A nanobody against the C-terminal domain of a BetI-type repressor

The surface this nanobody covers is built mostly from helices, with some adjoining loop, and mixes nonpolar side chains with polar and acidic ones. It belongs to a BetI-type transcriptional repressor C-terminal domain-containing protein from Actinomycetes. All the complexes here are computed models, and the binding outcomes are predictions drawn from them, not measurements.

The target sequence is: MLPLRPDARATSRMNAAYVLEAMHDPTLQRQVGIGLREGRAMVGRLIRQALEDGHMPADRDPDIETDLILALTGFATLIELDVVEPQAALAAIDQHLDRLFRPAA

The starting nanobody, a 118-residue VHH, is: EVQLQESGGGLVQAGGSLRLSCAASGSISFVLFAGWYRQAPGKQREVVAVILLSGRTIYVDSVKGRFTISRDNAKNTVYLQMNSLKPEDTAVYYCNVLSIGPIIVAEWGKGTLVTVSS

The predicted pose of the binder on its target:
Amino acid sequence: MLPLRPDARATSRMNAAYVLEAMHDPTLQRQVGIGLREGRAMVGRLIRQALEDGHMPADRDPDIETDLILALTGFATLIELDVVEPQAALAAIDQHLDRLFRPAA
Amino acid sequence: EVQLQESGGGLVQAGGSLRLSCAASGSISFVLFAGWYRQAPGKQREVVAVILLSGRTIYVDSVKGRFTISRDNAKNTVYLQMNSLKPEDTAVYYCNVLSIGPIIVAEWGKGTLVTVSS
Repeated sequence: MLPLRPDARATSRMNAAYVLEAMHDPTLQRQVGIGLREGRAMVGRLIRQALEDGHMPADRDPDIETDLILALTGFATLIELDVVEPQAALAAIDQHLDRLFRPAA
Repeated sequence: EVQLQESGGGLVQAGGSLRLSCAASGSISFVLFAGWYRQAPGKQREVVAVILLSGRTIYVDSVKGRFTISRDNAKNTVYLQMNSLKPEDTAVYYCNVLSIGPIIVAEWGKGTLVTVSS
């Protein structure tokens, strides 16, 4: 699904560079922040719906689980810096999501 | 930056079917999930269906058993097959993706209107 193609690695590098540039540009920083907050809201809606529908253990805190999923986006930096191979990052993400979300009954 | 275009909406009688398509204009590599959302007049946008990196699917209870999400990564396209449509399914349907990386959400598209008449 996410193969080791040149486009995939180049795309990851461009995204990381964009955020680093935003740390030094107040206008870009505001726009990046808006996008990240919207992404957090989207993940949060998914998590709360999955809790309500029994697709994860009922005792999970939706805000914590939302932020843990957002932390997975940090694999882009690790891939860019050659700390983690792209396929290894995908495997870790896949295993985490499988553990978090229960199979549909 | 990924741009998304929804299509396949229209007017359909209750009990009918529609298939929505979401074409991505850029790479969807490293997508954690792709999803369909809907917004009825006067309501907030809600999750309808999500397909995860693993291929697992999650549906809101009101559409479970009637809707099927799928994707074709070679075509950068996500689909929503909607069967047994009800008037309560009337809404503008949007797709979006969540990918890894610091800029992780595509801009919302214009959506595609689904109207289900009784």

Numbering runs sequentially along each chain rather than by an antibody scheme, and every replacement is in the binder. At the outset, CDR1 and CDR2 lie against target residues including Leu46, Leu90, Ile93 and Phe101. CDR3 reaches target Val19, Leu36, Val43 and Thr73, and the framework meets target Glu38, Met42 and Gln49.

The first mutant, Ile104Pro in CDR3, is predicted to bind more strongly than the start. The isoleucine rests on target Leu36; proline keeps that contact and adds Thr73. Nearby, binder Ile100 also reaches target Ala76, although binder Ser54 loses its hydrogen bonds to target Asp94 and Asp98. The compact ring may suit the space or favor a useful turn in the loop. This becomes the best design so far.

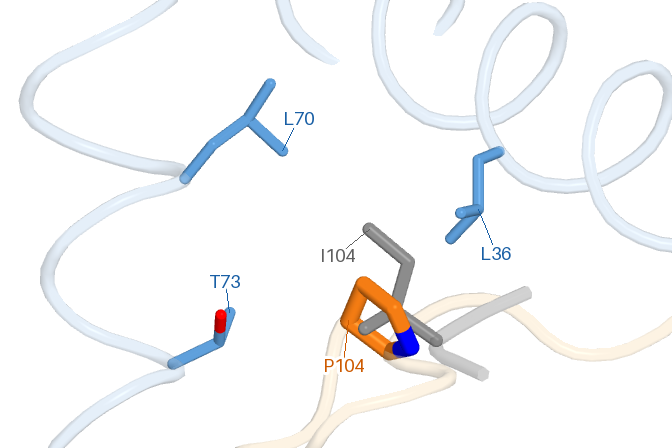
Ile104Pro beside target Leu36, Leu70 and Thr73, with the old side chain in gray, the new one in orange and target residues in blue. Dashes in these pictures mark polar contacts in a single prediction; the discussion ignores those that don't recur across predictions.

Tyr59His+Pro104Met is predicted to be affinity-lowering. In CDR2, Tyr59 only grazes target Asp53 and His55, whereas the histidine makes a hydrogen bond from its backbone to His55. Methionine, however, gives up the proline's packing on target Leu36 and Thr73 and finds no stable partner. That loss is a plausible cause, but the two effects cannot be separated, and neither replacement is kept.

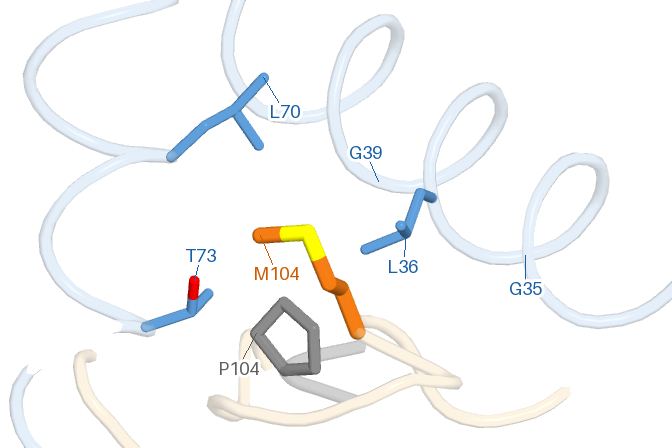
Pro104Met with target Gly35, Leu36, Gly39, Leu70 and Thr73.

Should Pro104Leu be made, recognition of the target is expected to deteriorate. Leucine leaves target Leu36 and Thr73 and merely brushes Asn15, while binder Ser27 comes away from target Thr11. Isoleucine and leucine both trail proline, which suggests that greasy bulk is not what this position needs. Proline stays.

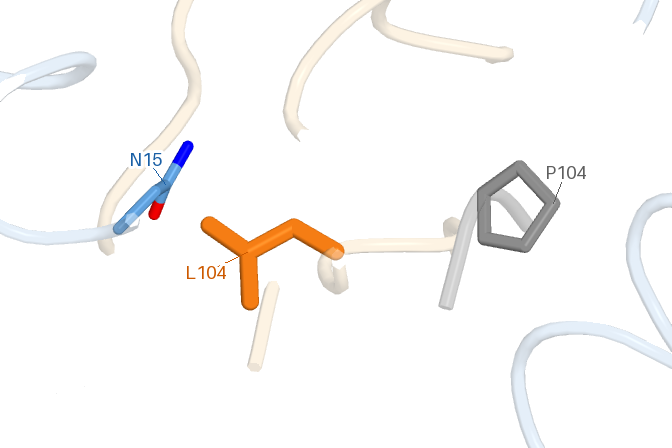
Pro104Leu near target Asn15, with the old binder superposed on the new pose.

Per the model, Leu53Phe probably leaves affinity about where it is. This CDR2 leucine lies against target Met1, Leu90, Ile93 and Asp94, and phenylalanine exchanges Met1 for Leu97 while keeping the rest. The site accommodates a ring, but trading one nonpolar contact for another seems to bring little. Leucine is retained.

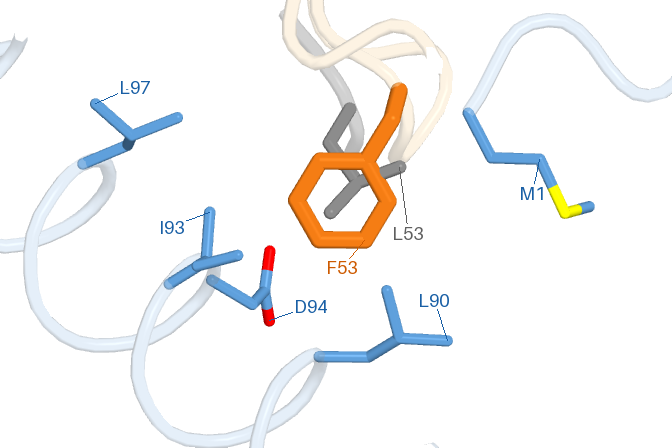
Leu53Phe with target Met1, Leu90, Ile93, Asp94 and Leu97.

The predicted affinity of Ile100Leu comes out ahead of the best design so far. Both isomers pack against target Thr73 and Ala76 from CDR3, and the only new contact is a distant one, between binder Arg56 and target Arg102. Moving the branch point away from the backbone may ease the fit, though the contacts do not really explain the gain. Leu100 is carried forward alongside Pro104.

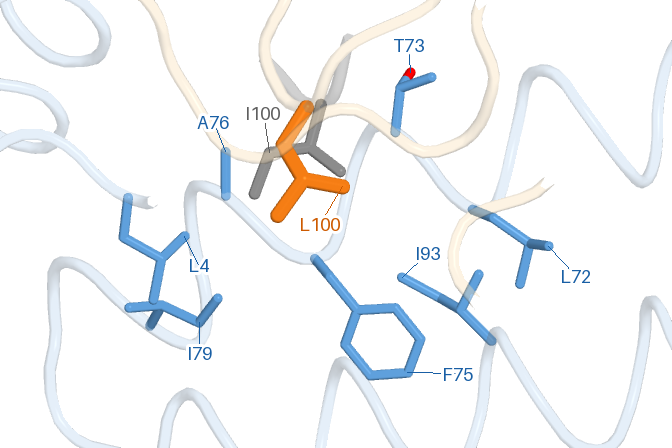
Ile100Leu with target Leu4, Leu72, Thr73, Phe75, Ala76, Ile79 and Ile93.

Pro104Gly, when modeled, appears to leave binding essentially unaffected. The proline's contact with target Thr73 disappears and glycine makes no lasting one of its own, but binder Leu32 gains target Leu72 and binder Ile103 gains target Val32. So the ring seems dispensable in this background. Proline and glycine may both succeed by being small or by permitting a bend that the longer side chains disfavor. The design keeps proline.

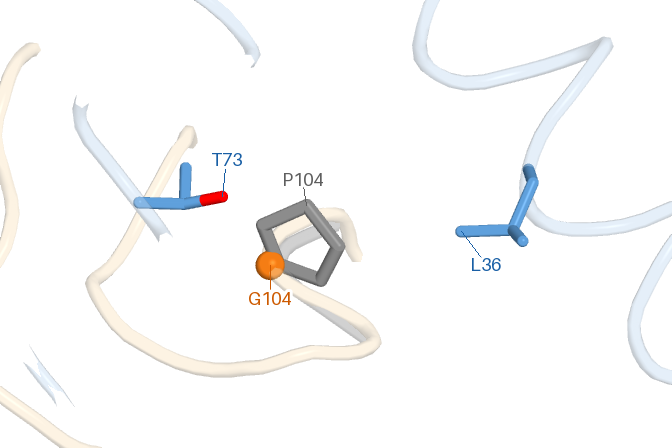
Pro104Gly with target Leu36 and Thr73.

The Leu98Trp mutant is predicted to bind much less strongly. Leu98, in CDR3, sits against target Met42, Val43 and Thr73. Tryptophan keeps Met42 and Val43 and spreads onto Gly39, Ile69 and Leu70, but loses Thr73, and the main-chain hydrogen bond between binder Gly101 and target Thr73 breaks. The indole may be wedging the loop off the helix, so that broader contact makes a poorer fit. Leucine remains.

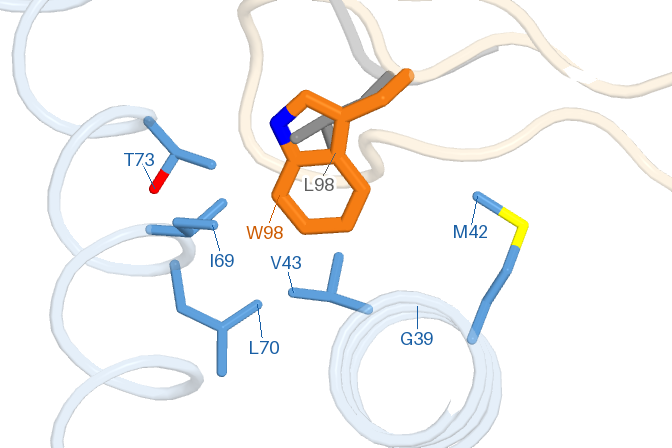
Leu98Trp with target Gly39, Met42, Val43, Ile69, Leu70 and Thr73.

Arg56Ser+Leu98Val registers as affinity-lowering in the prediction. Arg56 in CDR2 forms a salt bridge with target Asp98, hydrogen bonds to the backbone of Phe101 and leans on Phe101 and Arg102; serine is left just skimming Asp98. Valine likewise only grazes target Met42, Val43 and Thr73, where leucine packs. Both shorter side chains seem to fall short of their partners, and either could account for the decline. Both are dropped.

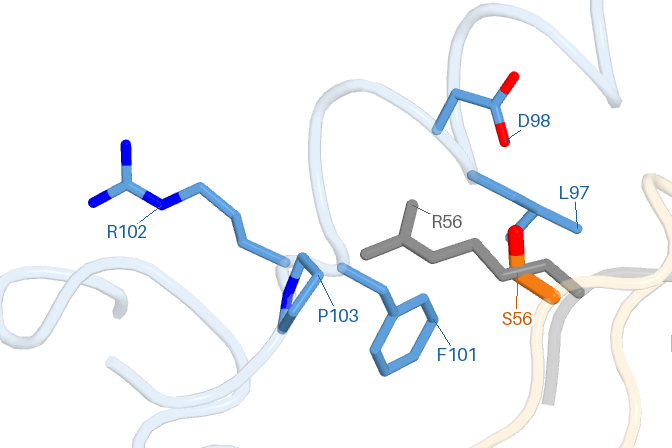
Arg56Ser with target Leu97, Asp98, Phe101, Arg102 and Pro103.

With Ser27Tyr+Val105Lys, recognition is expected to deteriorate sharply. Tyrosine in CDR1 still touches target Thr11 but lacks the serine's hydrogen bond. In CDR3, Val105 packs on target Gly39 and Met42, while lysine makes only glancing contact with Gly35. Binder Leu98 and Gly101 also lose their hold on target Thr73. A long, charged side chain may sit badly on this nonpolar stretch, but neither replacement is tested alone, and neither is kept.

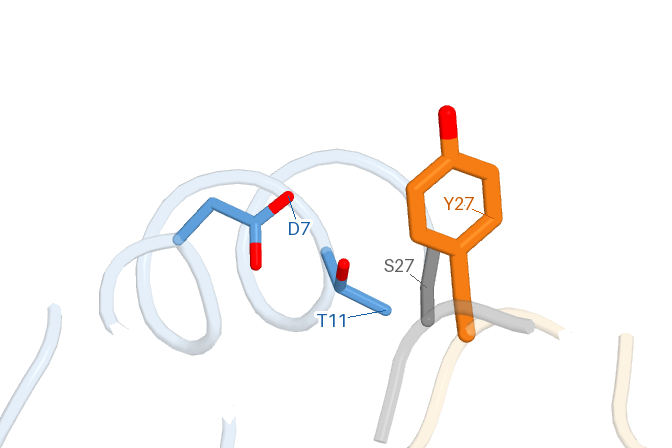
Ser27Tyr with target Asp7 and Thr11.

According to the model, Ile103Phe probably lowers affinity. This CDR3 isoleucine lies on target Tyr18 and Val19. The ring keeps Tyr18 and exchanges Val19 for Asn15 and Val32. Farther off, binder Ser27 loses target Thr11, and binder Arg56 no longer packs on target Phe101 and Arg102. The larger side chain may nudge the rest of the binder, although the local contacts show no obvious defect. The best design so far is unchanged.

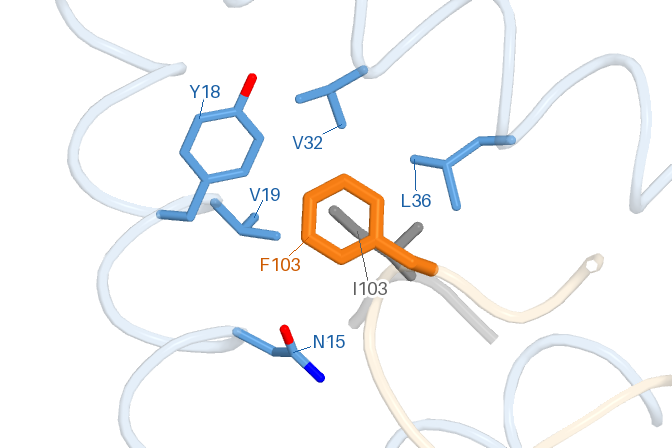
Ile103Phe with target Asn15, Tyr18, Val19, Val32 and Leu36.

For Leu52Tyr, predicted affinity comes out far behind. In CDR2, leucine is only lightly in touch with target Leu97 and Phe101, and tyrosine packs against both. The one contact lost is binder Ser27 with target Thr11, which hardly explains so large a drop. Crowding, or a hydroxyl stranded among nonpolar groups, is a possibility. Leu52 stays.

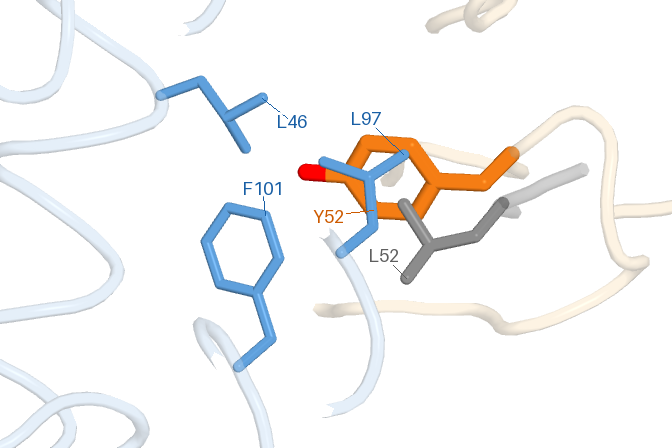
Leu52Tyr with target Leu46, Leu97 and Phe101.

Modeling Leu98Gln suggests that it severely impairs binding. Of the leucine's partners, target Met42, Val43 and Thr73, glutamine holds only Val43, and nearby binder Leu100 also lets go of Thr73. An amide is probably costly to bury here. Taken with tryptophan and the valine-containing pair, this argues that both size and nonpolar character matter, and leucine is kept.

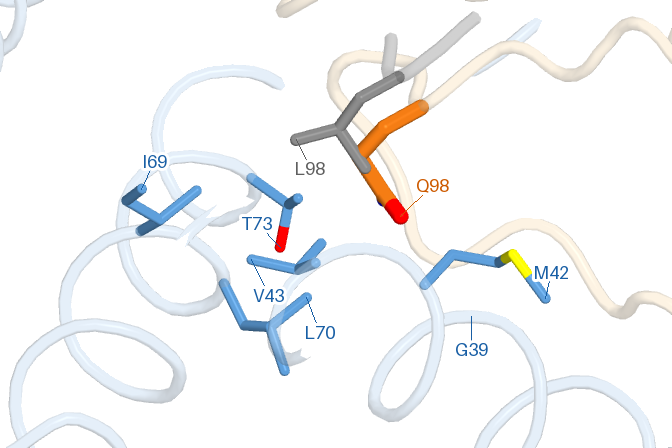
Leu98Gln with target Gly39, Met42, Val43, Ile69, Leu70 and Thr73.

The Gly26Lys mutant is expected to bind less strongly. This CDR1 glycine just reaches target Arg5, and lysine has no consistent partner. Binder Ser27 loses target Thr11, binder Asn73 loses a hydrogen bond to the backbone of target Met1, and binder Leu98 loses target Thr73. The loop may need glycine's flexibility, or a positive charge may be unwelcome near the target's arginine. Glycine is retained.

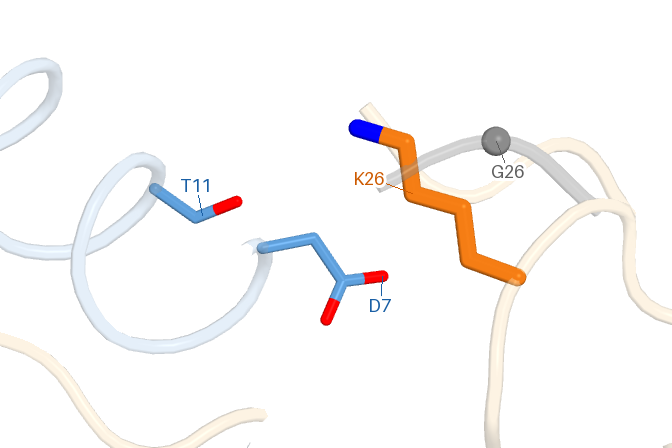
Gly26Lys near target Asp7 and Thr11, with the old binder superposed on the new pose.

Ile103Arg is classed by the model as affinity-lowering. Arginine stays on target Tyr18 and adds a hydrogen bond to it, but abandons Val19. On either side, binder Pro102 loses target Ala16 and binder Pro104 loses target Thr73. The polar bond apparently does not repay the lost packing along the loop, and the replacement is discarded.

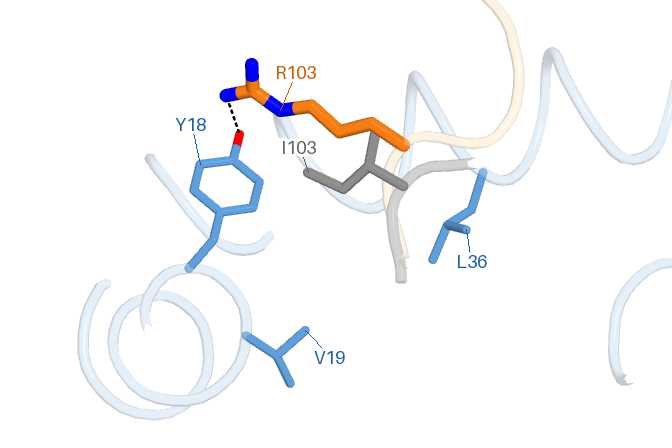
Ile103Arg with target Tyr18, Val19 and Leu36.

If Leu32Glu is made, recognition is predicted to deteriorate greatly. The CDR1 leucine packs on target Ile93. With glutamate the model cannot place the binder reliably, so there are no new contacts to interpret. Burying a carboxylate against a hydrophobic surface is a likely, though unconfirmed, explanation. Leucine stays.

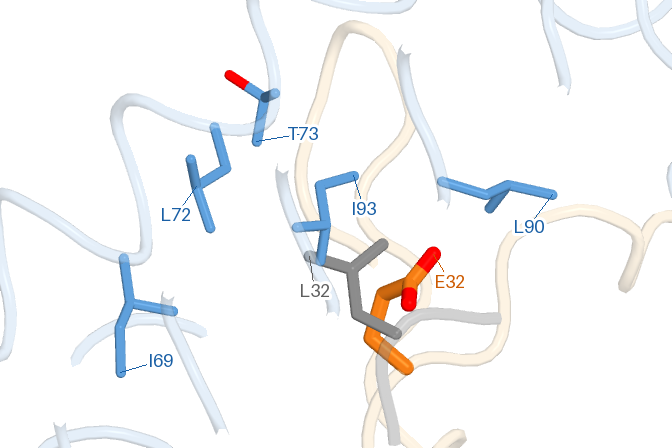
Leu32Glu with target Ile69, Leu72, Thr73, Leu90 and Ile93.

In the model, Leu53Arg+Ile103Phe probably boosts affinity. Arg53 gives up the leucine's contacts with target Met1 and Ile93, keeps Leu90 and forms a salt bridge with Asp94, while binder Ser54 regains its hydrogen bond to target Asp98. Phe103 covers target Tyr18 and Val19, as isoleucine does, and adds Val32. Since Ile103Phe alone is unfavorable in this same background, the arginine appears to make the difference, presumably by matching the acidic patch. Whether phenylalanine helps in its company is unresolved. Both are carried forward.

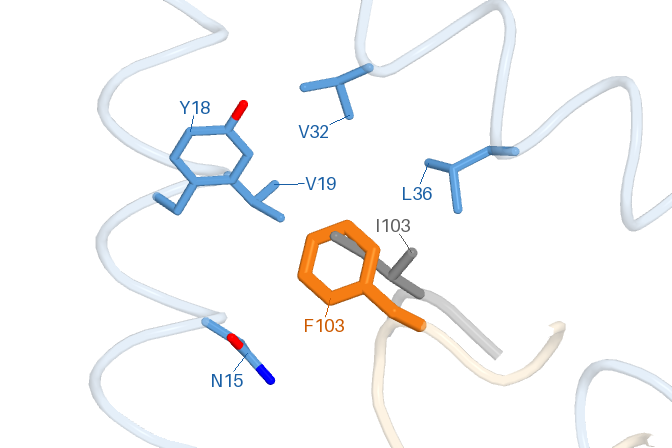
Ile103Phe, from the paired mutant, with target Asn15, Tyr18, Val19, Val32 and Leu36.

Set against that design, Gly101Ser comes out ahead in predicted affinity. Serine preserves the glycine's main-chain hydrogen bond with target Thr73 and adds another from its backbone to the same residue. The pose shifts: binder Leu32 reaches target Thr73, binder Leu98 packs on target Met42, and binder Tyr37 hydrogen bonds to the Met42 backbone, while binder Val105 leaves target Gly39 and Met42. A small side chain may steady CDR3 without crowding it. This is now the best design so far.

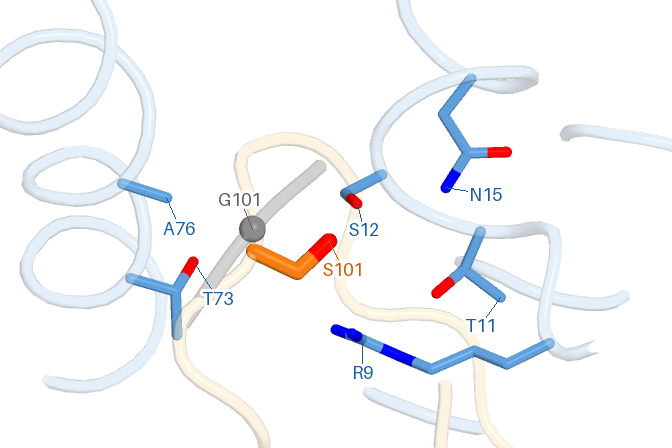
Gly101Ser with target Arg9, Thr11, Ser12, Asn15, Thr73 and Ala76.

The modeled Leu32Ala+Ser101Tyr mutant appears to impair binding badly. Alanine loses the leucine's packing on target Thr73 and Ile93 and scarcely reaches Leu97. Tyrosine lies on target Phe75, Ala76 and Ile79 but forfeits the hydrogen bonds to Thr73. The pose moves, taking binder Phe33 from target Met42 and Val43 to Leu97 and Phe101. A cavity at one position, excess bulk at the other, or both could be responsible. Neither replacement is adopted.

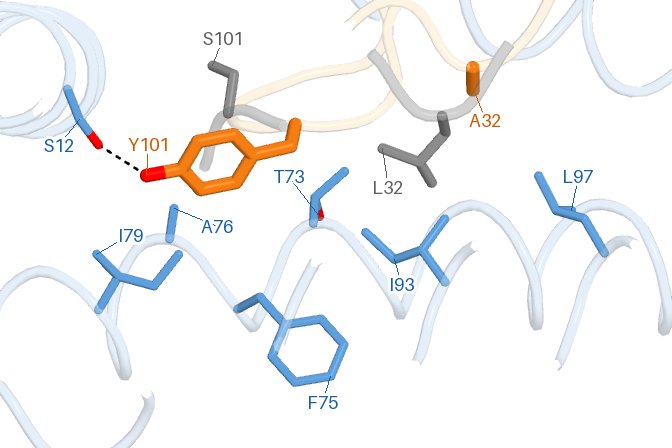
Ser101Tyr and Leu32Ala with target Ser12, Thr73, Phe75, Ala76, Ile79, Ile93 and Leu97.

The best design overall is therefore Leu53Arg+Ile100Leu+Gly101Ser+Ile103Phe+Ile104Pro. It is predicted to bind far better than the starting nanobody, and its interface is modeled with confidence.

Its sequence is: EVQLQESGGGLVQAGGSLRLSCAASGSISFVLFAGWYRQAPGKQREVVAVILRSGRTIYVDSVKGRFTISRDNAKNTVYLQMNSLKPEDTAVYYCNVLSLSPFPVAEWGKGTLVTVSS

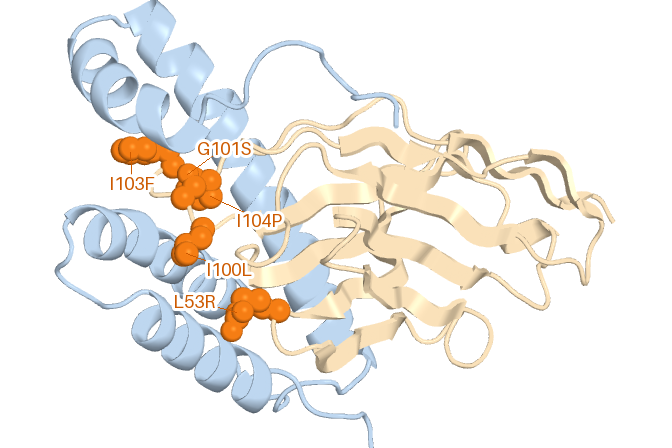
The final complex, with the target in pale blue, the binder in pale orange and side chains that differ from the start as orange spheres.

Against this target, the predictions favor a nonpolar center of well-matched size, organized around target Met42, Val43, Thr73 and Ile93. Leucines at binder positions 32, 98 and 100 supply it, and a small residue at 101, preferably serine, lets the backbone hydrogen bond to target Thr73. Binder position 104 does best with proline or glycine, and 103 with a nonpolar side chain against target Val19, though phenylalanine is favorable only as part of the pair with Arg53. Positive charge is favored beside target Asp94 and Asp98, where binder Arg53, Ser54 and Arg56 make the polar contacts. Binder Phe33, Tyr37 and Trp108 complete the interface around target Met42, but are never varied.

The predictions disfavor glutamate at binder position 32, glutamine at 98, lysine at 26, arginine at 103, long side chains at 104 and large aromatics at 52 or 98. Shortening 32, 56 or 98, or placing tyrosine at 27 or 101 or lysine at 105, also looks risky, although that evidence comes only from paired replacements. Extra contact alone is a poor guide here; the favored changes preserve the seating of CDR3 on target Thr73 and put charge where the target can answer it.